Nanobody replacements against an AB hydrolase-1 domain-containing protein

The target is an AB hydrolase-1 domain-containing protein from Candidatus Roizmanbacteria, possibly shown here as one domain of the full sequence: MDIKFKEVNGVKIAYKDVGNGQPLFCLPPYPSSSTAFVPCIKYSIRRKAKIRFIALDLPGFGGYSSLPKDNFTLEEFIKTIEDFILSFKF

The binder is a nanobody, numbered sequentially along the chain rather than by an antibody scheme, and it begins as: EVQLLESGGGLVQAGDSLRLSCAASGRTSSIYIMGWFRQAPGKEREFVAAIFWKTGRAYYADSVKGRFTISRDNAKNTVYLQMNSLKPEDTAIYYCAALVNKMVFSIWREESYDYWGQGTQVTVSS

Backbone model:
């Protein structure tokens, strides 16, 4: 699966955007990454499901999502995830 | 469990405003997103607006953007829908819904929402 990047609030967010159809956001539980959803996504595609999976790596996790500064707060973390979600138009 | 109670519906004329309220009770700490949906006669329920419970960040359907505002009162565990410049096509039963913490969801789809109010009727006459 190809890794895509989107910059949100100065944070580079890595994510997978796979499939066509109804969009679903996949938030990996700490400390895992979007890779945790790959088996489910592959199964869904083999079954020809009409689902678009948007699976992100949380800021500073998954090896590809970055932190923009040393003092990144919990509030900034939460807002960045929310802004990432809100950046998609359906 | 979460219980939701809507209020504020009624009959108004085109161009009028209404404010809907949705009081949440029970295990409200589990709520991630609050949403408003509406169902017009003979149509499927459709997304109207959503608000992130913790931060108050909001998203709107294109058909209501600029006219409707969703907001939250932290002290009252209540979500509001301010509906301005109402049109006859806004006539529907309006439902409040809560999406609790989960890993996979869509903020725009009713299937992601776990708890629902009974609905409040809004009728806009021309």
């Amino acid at each position: 699966m190809d890794i895509k990047f989107k910059e949100v609030n100065g944070v580079k967010i890595a994510y997978k955007d796979v499939g066509n159809g109804q969009p679903l956001f996949c938030l990996p539980p700490y400390p895992s990454s979007s890779t945790a959803f790959v088996p489910c996504i592959k199964y869904s595609i083999r079954r020809k499901a009409k689902i678009r999976f948007i699976a992100l790596d949380l800021p500073g996790f998954g090896g590809y999502s970055s932190l923009p500064k040393d003092n990144f707060t919990l509030e900034e973390f939460i807002k960045t995830i929310e802004d990432f979600i809100l950046s998609f138009k359906f | 469990e979460v219980q939701l109670l809507e209020s504020g519906g009624g009959l108004v004329q085109a161009g009028d405003s209404l404010r809907l309220s949705c009081a949440a009770s029970g295990r409200t700490s589990s709520i991630y997103i609050m949403g408003w949906f509406r169902q017009a006669p003979g149509k499927e329920r459709e997304f109207v607006a959503a608000i992130f419970w913790k931060t108050g960040r909001a998203y709107y359907a294109d058909s209501v953007k600029g006219r409707f505002t969703i907001s939250r009162d932290n002290a009252k565990n209540t979500v509001y829908l301010q509906m301005n410049s109402l049109k006859p096509e806004d006539t529907a039963i309006y439902y409040c819904a809560a999406l609790v913490n989960k890993m996979v969801f869509s903020i725009w789809r009713e299937e992601s929402y776990d708890y629902w109010g009974q609905g409040t009727q809004v009728t806009v006459s021309s």

Every structure and every outcome below is computed, not measured: a change in binding means a change in how confidently a structure prediction model scores the interface of each variant.

The first round concerns T55 in the binder's CDR2. Its side chain hydrogen-bonds to E82, an acidic residue on a target helix, and rests against it. Would the T to P at position 55 variant be a stronger or a weaker candidate for binding the target?

Result: Much weaker, by prediction. The model finds no placement for P55 that it trusts, so no new contacts can be read. A likely reason is that proline's side chain has no group to hydrogen-bond with E82. T55 stays.

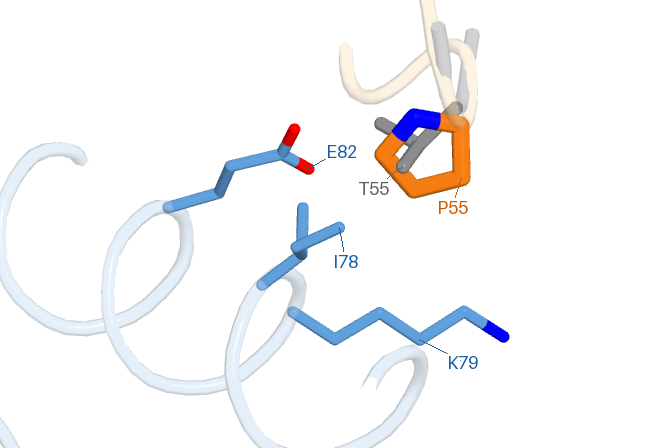
T to P at position 55, with the old side chain gray, the new one orange and target residues I78, K79 and E82 blue, the variant laid onto the earlier design's pose. Dashes in these pictures mark polar contacts in a single prediction; the discussion ignores those that don't recur across predictions.

The next round stays in CDR2, at F52. This phenylalanine lies against E82, I85 and L86 on the same target helix. Would F to H at position 52 disrupt binding to the target?

Result: Yes, the model expects binding to be badly disrupted, and H52 has no reliable position. Histidine is smaller and more polar than phenylalanine, which probably suits the greasy side chains of I85 and L86 less well. F52 stays.

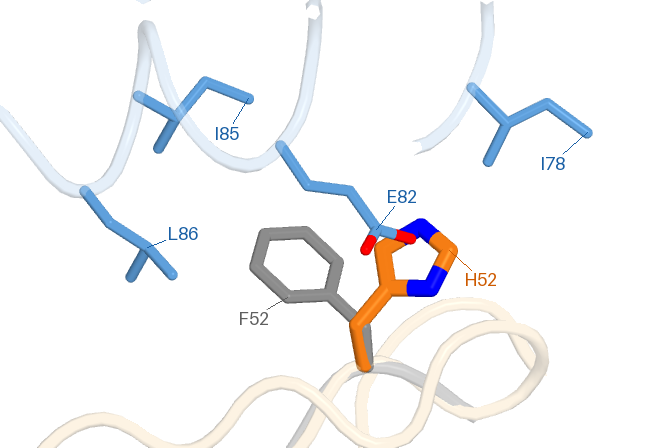
F to H at position 52, near target residues I78, E82, I85 and L86, with the variant laid onto the earlier design's pose.

Now CDR1. Y32 sits at the edge of the interface, making only slight contact with the target's L27, I81 and I85. Is Y to R at position 32 expected to be affinity-enhancing or affinity-reducing?

Result: Expected to be strongly reducing. The model cannot settle where R32 goes. All three neighbors are hydrophobic, so a positive charge has no evident partner among them, which may be the problem. The size of the loss is still surprising for such a light contact. Y32 stays.

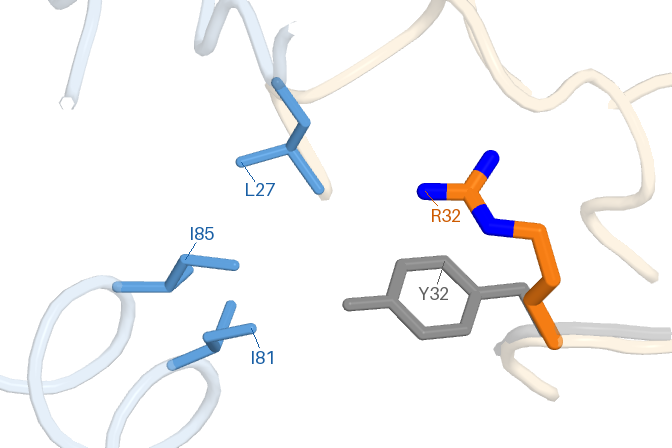
Y to R at position 32, near target residues L27, I81 and I85, with the variant laid onto the earlier design's pose.

The next round moves to CDR3. V104 nestles against L24 and C26 on target strands and F37 on a helix. Would the V to M at position 104 variant be a stronger or a weaker candidate for binding the target?

Result: Stronger, according to the model. M104 keeps all three contacts and adds F53, on another target strand. Methionine is longer than valine and just as comfortable among hydrophobic neighbors, which plausibly explains the gain. M104 is carried forward in the running best.

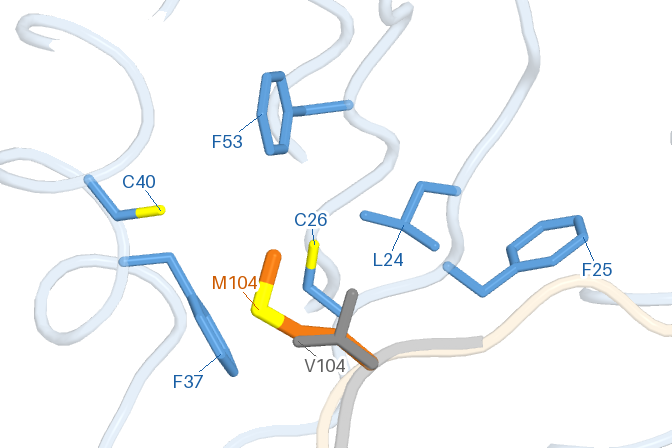
V to M at position 104, near target residues L24, F25, C26, F37, C40 and F53.

Back to T55, still hydrogen-bonded to the target's E82. Lysine would bring a positive charge toward that acidic residue. Would T to K at position 55 disrupt binding to the target?

Result: Yes, a severe disruption is predicted. K55 has no dependable placement, so the contacts do not explain the loss. An opposite charge near E82 is evidently not enough here; the target's own lysine, K79, is also close by and may be unfavorable. T55 stays.

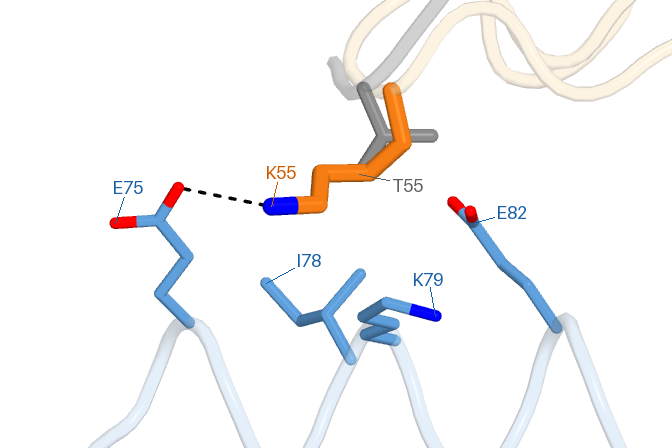
T to K at position 55, near target residues E75, I78, K79 and E82.

F105 is in the middle of CDR3. Its backbone hydrogen-bonds with the backbone of the target's F25, while its ring lies against F25, L27 and I85. Is F to T at position 105 expected to be affinity-enhancing or affinity-reducing?

Result: Expected to be strongly reducing. No trustworthy position emerges for T105. Threonine is much smaller and partly polar, so it probably cannot replace the hydrophobic surface that the ring offers. F105 stays.

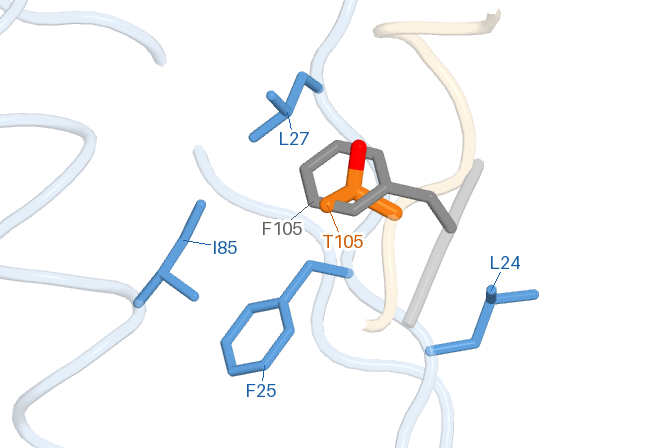
F to T at position 105, near target residues L24, F25, L27 and I85.

M104 now touches L24, C26, F37 and F53 of the target. Would the M to W at position 104 variant, with a much larger aromatic side chain, be a stronger or a weaker candidate for binding the target?

Result: Much weaker, the model suggests. Yet W104 keeps every one of those contacts and adds C40, so the contact pattern does not explain the drop. Tryptophan's bulk may be too much for this site, but that is only an inference. M104 stays.

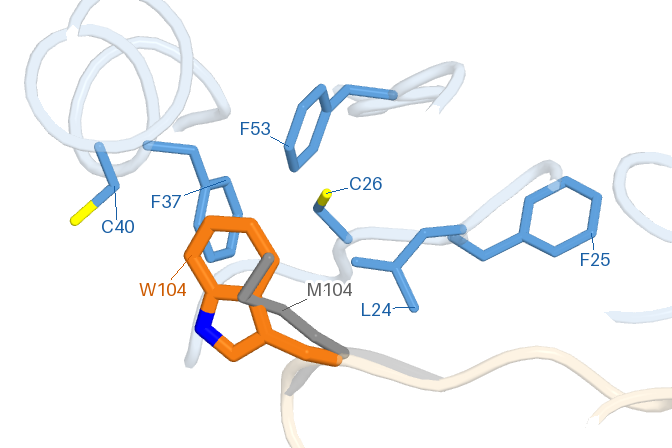
M to W at position 104, near target residues L24, F25, C26, F37, C40 and F53.

Position 105 returns, with F105 still set against F25, L27 and I85 of the target. Would F to K at position 105 disrupt binding to the target?

Result: Yes, and the predicted disruption is large. K105 has no confident location. Like threonine, lysine lacks an aromatic ring, and it also carries a charge that is likely to be unwelcome beside three hydrophobic residues. F105 stays.

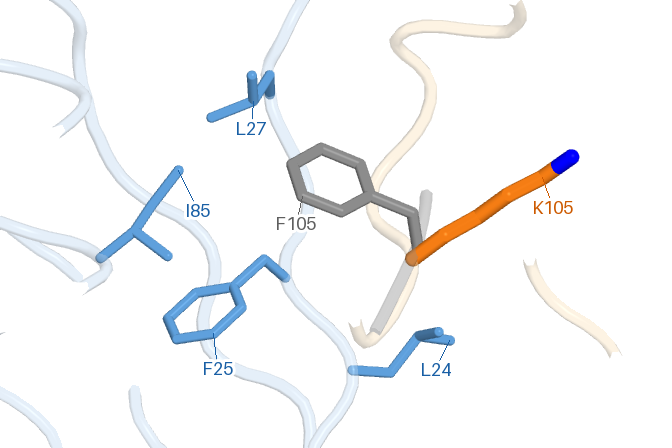
F to K at position 105, near target residues L24, F25, L27 and I85, with the variant laid onto the earlier design's pose.

In CDR2, R57 forms a salt bridge with the target's D83 and leans on L86, although it also lies near the like-charged K79. Is R to H at position 57 expected to be affinity-enhancing or affinity-reducing?

Result: Expected to be strongly reducing. The model offers no firm position for H57. Histidine is shorter than arginine and mostly uncharged at neutral pH, so it is probably a poorer partner for D83. R57 stays.

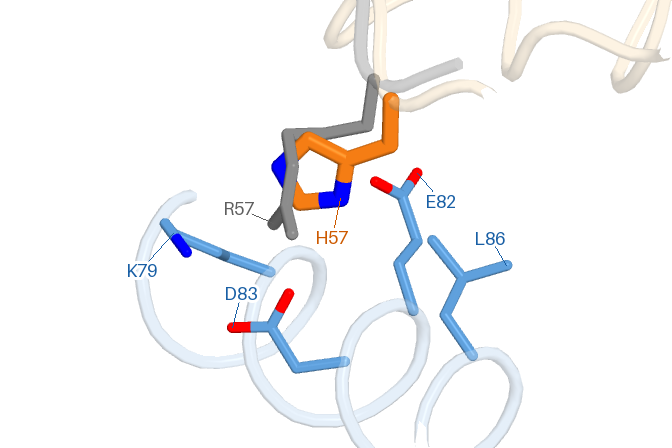
R to H at position 57, near target residues K79, E82, D83 and L86.

R109, late in CDR3, rests against Q22 in a target loop. Would the R to H at position 109 variant be a stronger or a weaker candidate for binding the target?

Result: Neither; the model rates it about equal to the running best. H109 still touches Q22 and gains a hydrogen bond to it, but the extra bond brings no visible benefit. This position seems tolerant. R109 stays.

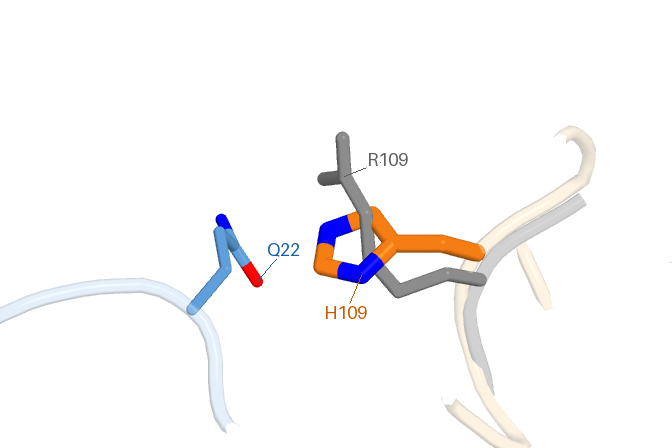
R to H at position 109, near target residue Q22.

The same arginine, resting on the target's Q22, is now exchanged for an aromatic residue. Would R to Y at position 109 disrupt binding to the target?

Result: No, predicted binding looks essentially unchanged. Y109 touches Q22 and also P23, another loop residue. As with histidine, an added contact here does not lift the prediction, perhaps because this position contributes little. R109 stays.

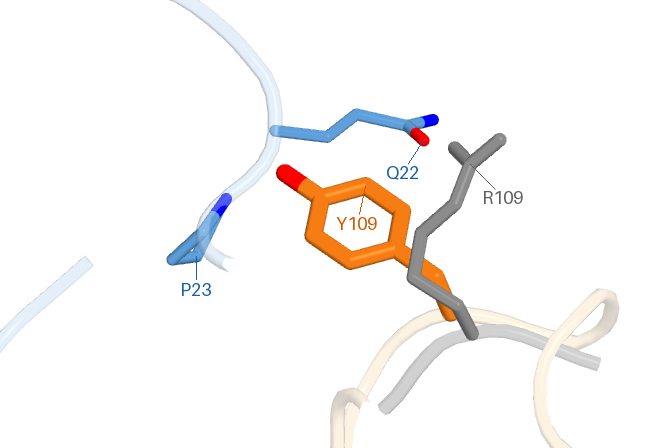
R to Y at position 109, near target residues Q22 and P23.

M104 comes up again, in contact with L24, C26, F37 and F53 of the target. Is M to I at position 104 expected to be affinity-enhancing or affinity-reducing?

Result: Expected to be reducing, though less drastically than tryptophan. I104 holds on to L24, C26 and F37 but loses F53. Isoleucine is hydrophobic too, but shorter than methionine, which fits the lost contact. M104 stays.

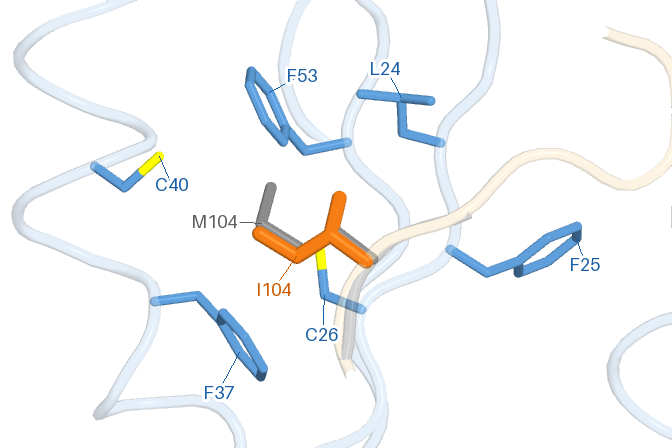
M to I at position 104, near target residues L24, F25, C26, F37, C40 and F53.

Tyrosine is next at this position, replacing the methionine that reaches the same four target residues. Would the M to Y at position 104 variant be a stronger or a weaker candidate for binding the target?

Result: Much weaker, by the model's estimate, with no settled placement for Y104. Tyrosine is bulky and carries a polar hydroxyl, and either trait could be a poor match for these mostly hydrophobic surroundings. M104 stays.

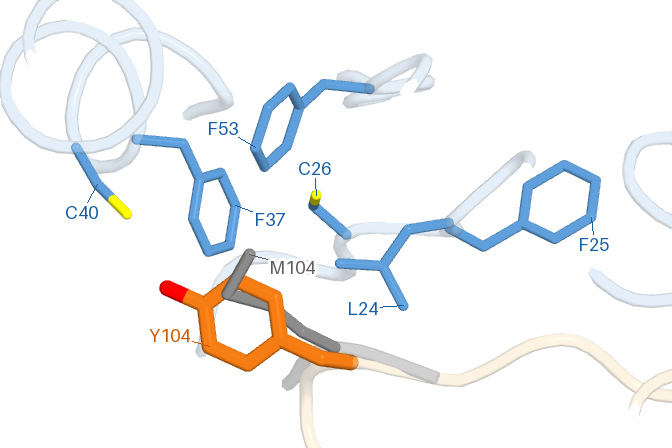
M to Y at position 104, near target residues L24, F25, C26, F37, C40 and F53.

S106, in CDR3, uses its side chain to hydrogen-bond to the backbone of the target's P23. Would S to T at position 106 disrupt binding to the target?

Result: No, predicted binding looks undisturbed. T106 makes the same hydrogen bond. Threonine keeps serine's hydroxyl and adds only a methyl group, so a similar result is reasonable. S106 stays.

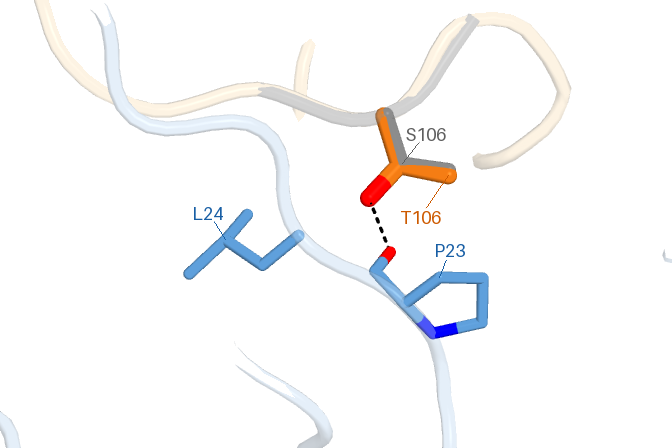
S to T at position 106, near target residues P23 and L24.

M103 hydrogen-bonds through its backbone to the backbone of the target's L27, and its side chain lies on P29 and F37. Is M to I at position 103 expected to be affinity-enhancing or affinity-reducing?

Result: Expected to be reducing. I103 shows the same contacts as before, so they do not account for the loss. Isoleucine is shorter and less flexible than methionine, and may simply fit less well. M103 stays.

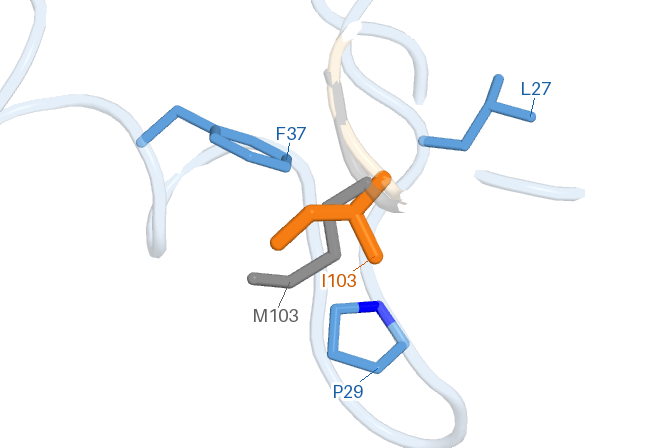
M to I at position 103, near target residues L27, P29 and F37.

One more replacement for M104 and its contacts with L24, C26, F37 and F53: threonine, close in size to the valine that began there, but more polar. Would the M to T at position 104 variant be a stronger or a weaker candidate for binding the target?

Result: Much weaker, in the model's view, and T104 has no clear position. Its small size and its hydroxyl both probably count against it in a hydrophobic site. M104 stays.

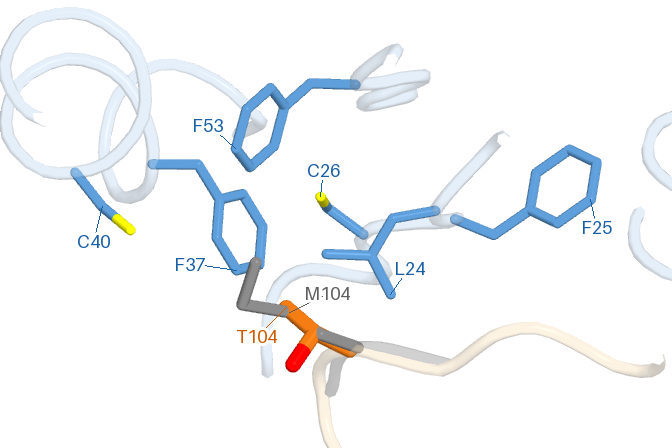
M to T at position 104, near target residues L24, F25, C26, F37, C40 and F53.

S106 returns, with its side-chain hydrogen bond to the backbone of the target's P23. Tyrosine is far larger and aromatic. Would S to Y at position 106 disrupt binding to the target?

Result: No, it is predicted to enhance binding. The hydrogen bond is no longer seen, but Y106 spreads over Q22, P23 and L24. The broader contact of an aromatic ring plausibly outweighs the lost bond. Y106 joins M104 in the running best.

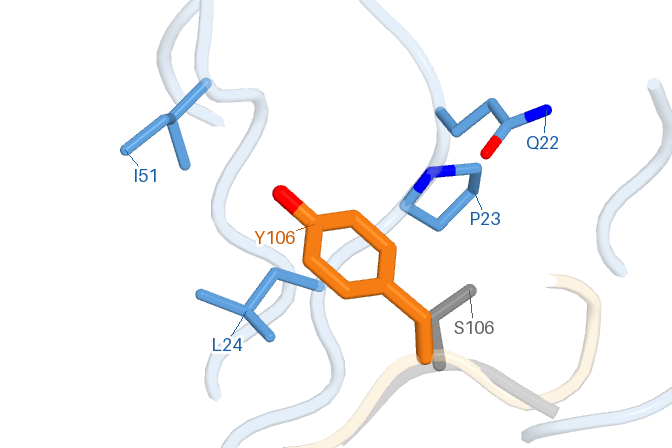
S to Y at position 106, near target residues Q22, P23, L24 and I51.

That running best is the overall best, carrying V to M at position 104 and S to Y at position 106. It is predicted to be far better than the starting nanobody, though the model is only moderately confident in its interface. Its sequence is: EVQLLESGGGLVQAGDSLRLSCAASGRTSSIYIMGWFRQAPGKEREFVAAIFWKTGRAYYADSVKGRFTISRDNAKNTVYLQMNSLKPEDTAIYYCAALVNKMMFYIWREESYDYWGQGTQVTVSS

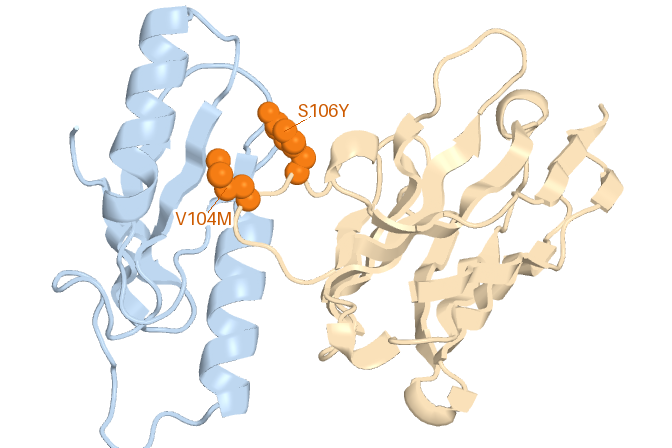
The whole final complex, with the target pale blue, the binder pale orange and the side chains that differ from the start shown as orange spheres.

What this target wants, as far as the predictions go, is a hydrophobic CDR3 backed by a more specific CDR2. Position 104 favors a long, flexible, uncharged side chain: methionine does better than valine or isoleucine, while threonine, tyrosine and tryptophan fare badly. Tryptophan's failure also warns that more contacts need not mean a better design. Position 103 favors methionine over isoleucine, for reasons the contacts do not show. Position 105 favors phenylalanine; neither small, polar threonine nor charged lysine replaces it. Position 106 accepts serine or threonine equally, but favors the broad ring of tyrosine against Q22, P23 and L24. Position 109 tolerates arginine, histidine and tyrosine alike, so it offers little to gain from those choices.

In CDR2, the predictions favor keeping F52 against I85 and L86, T55 beside E82, and R57 paired with D83. Only one or two alternatives are tried at each, so these are reasons for caution rather than firm rules. In CDR1, arginine at position 32 is best avoided. Y59, I107 and W108 also touch the target in the final model, but no replacement tests them, so their importance remains open.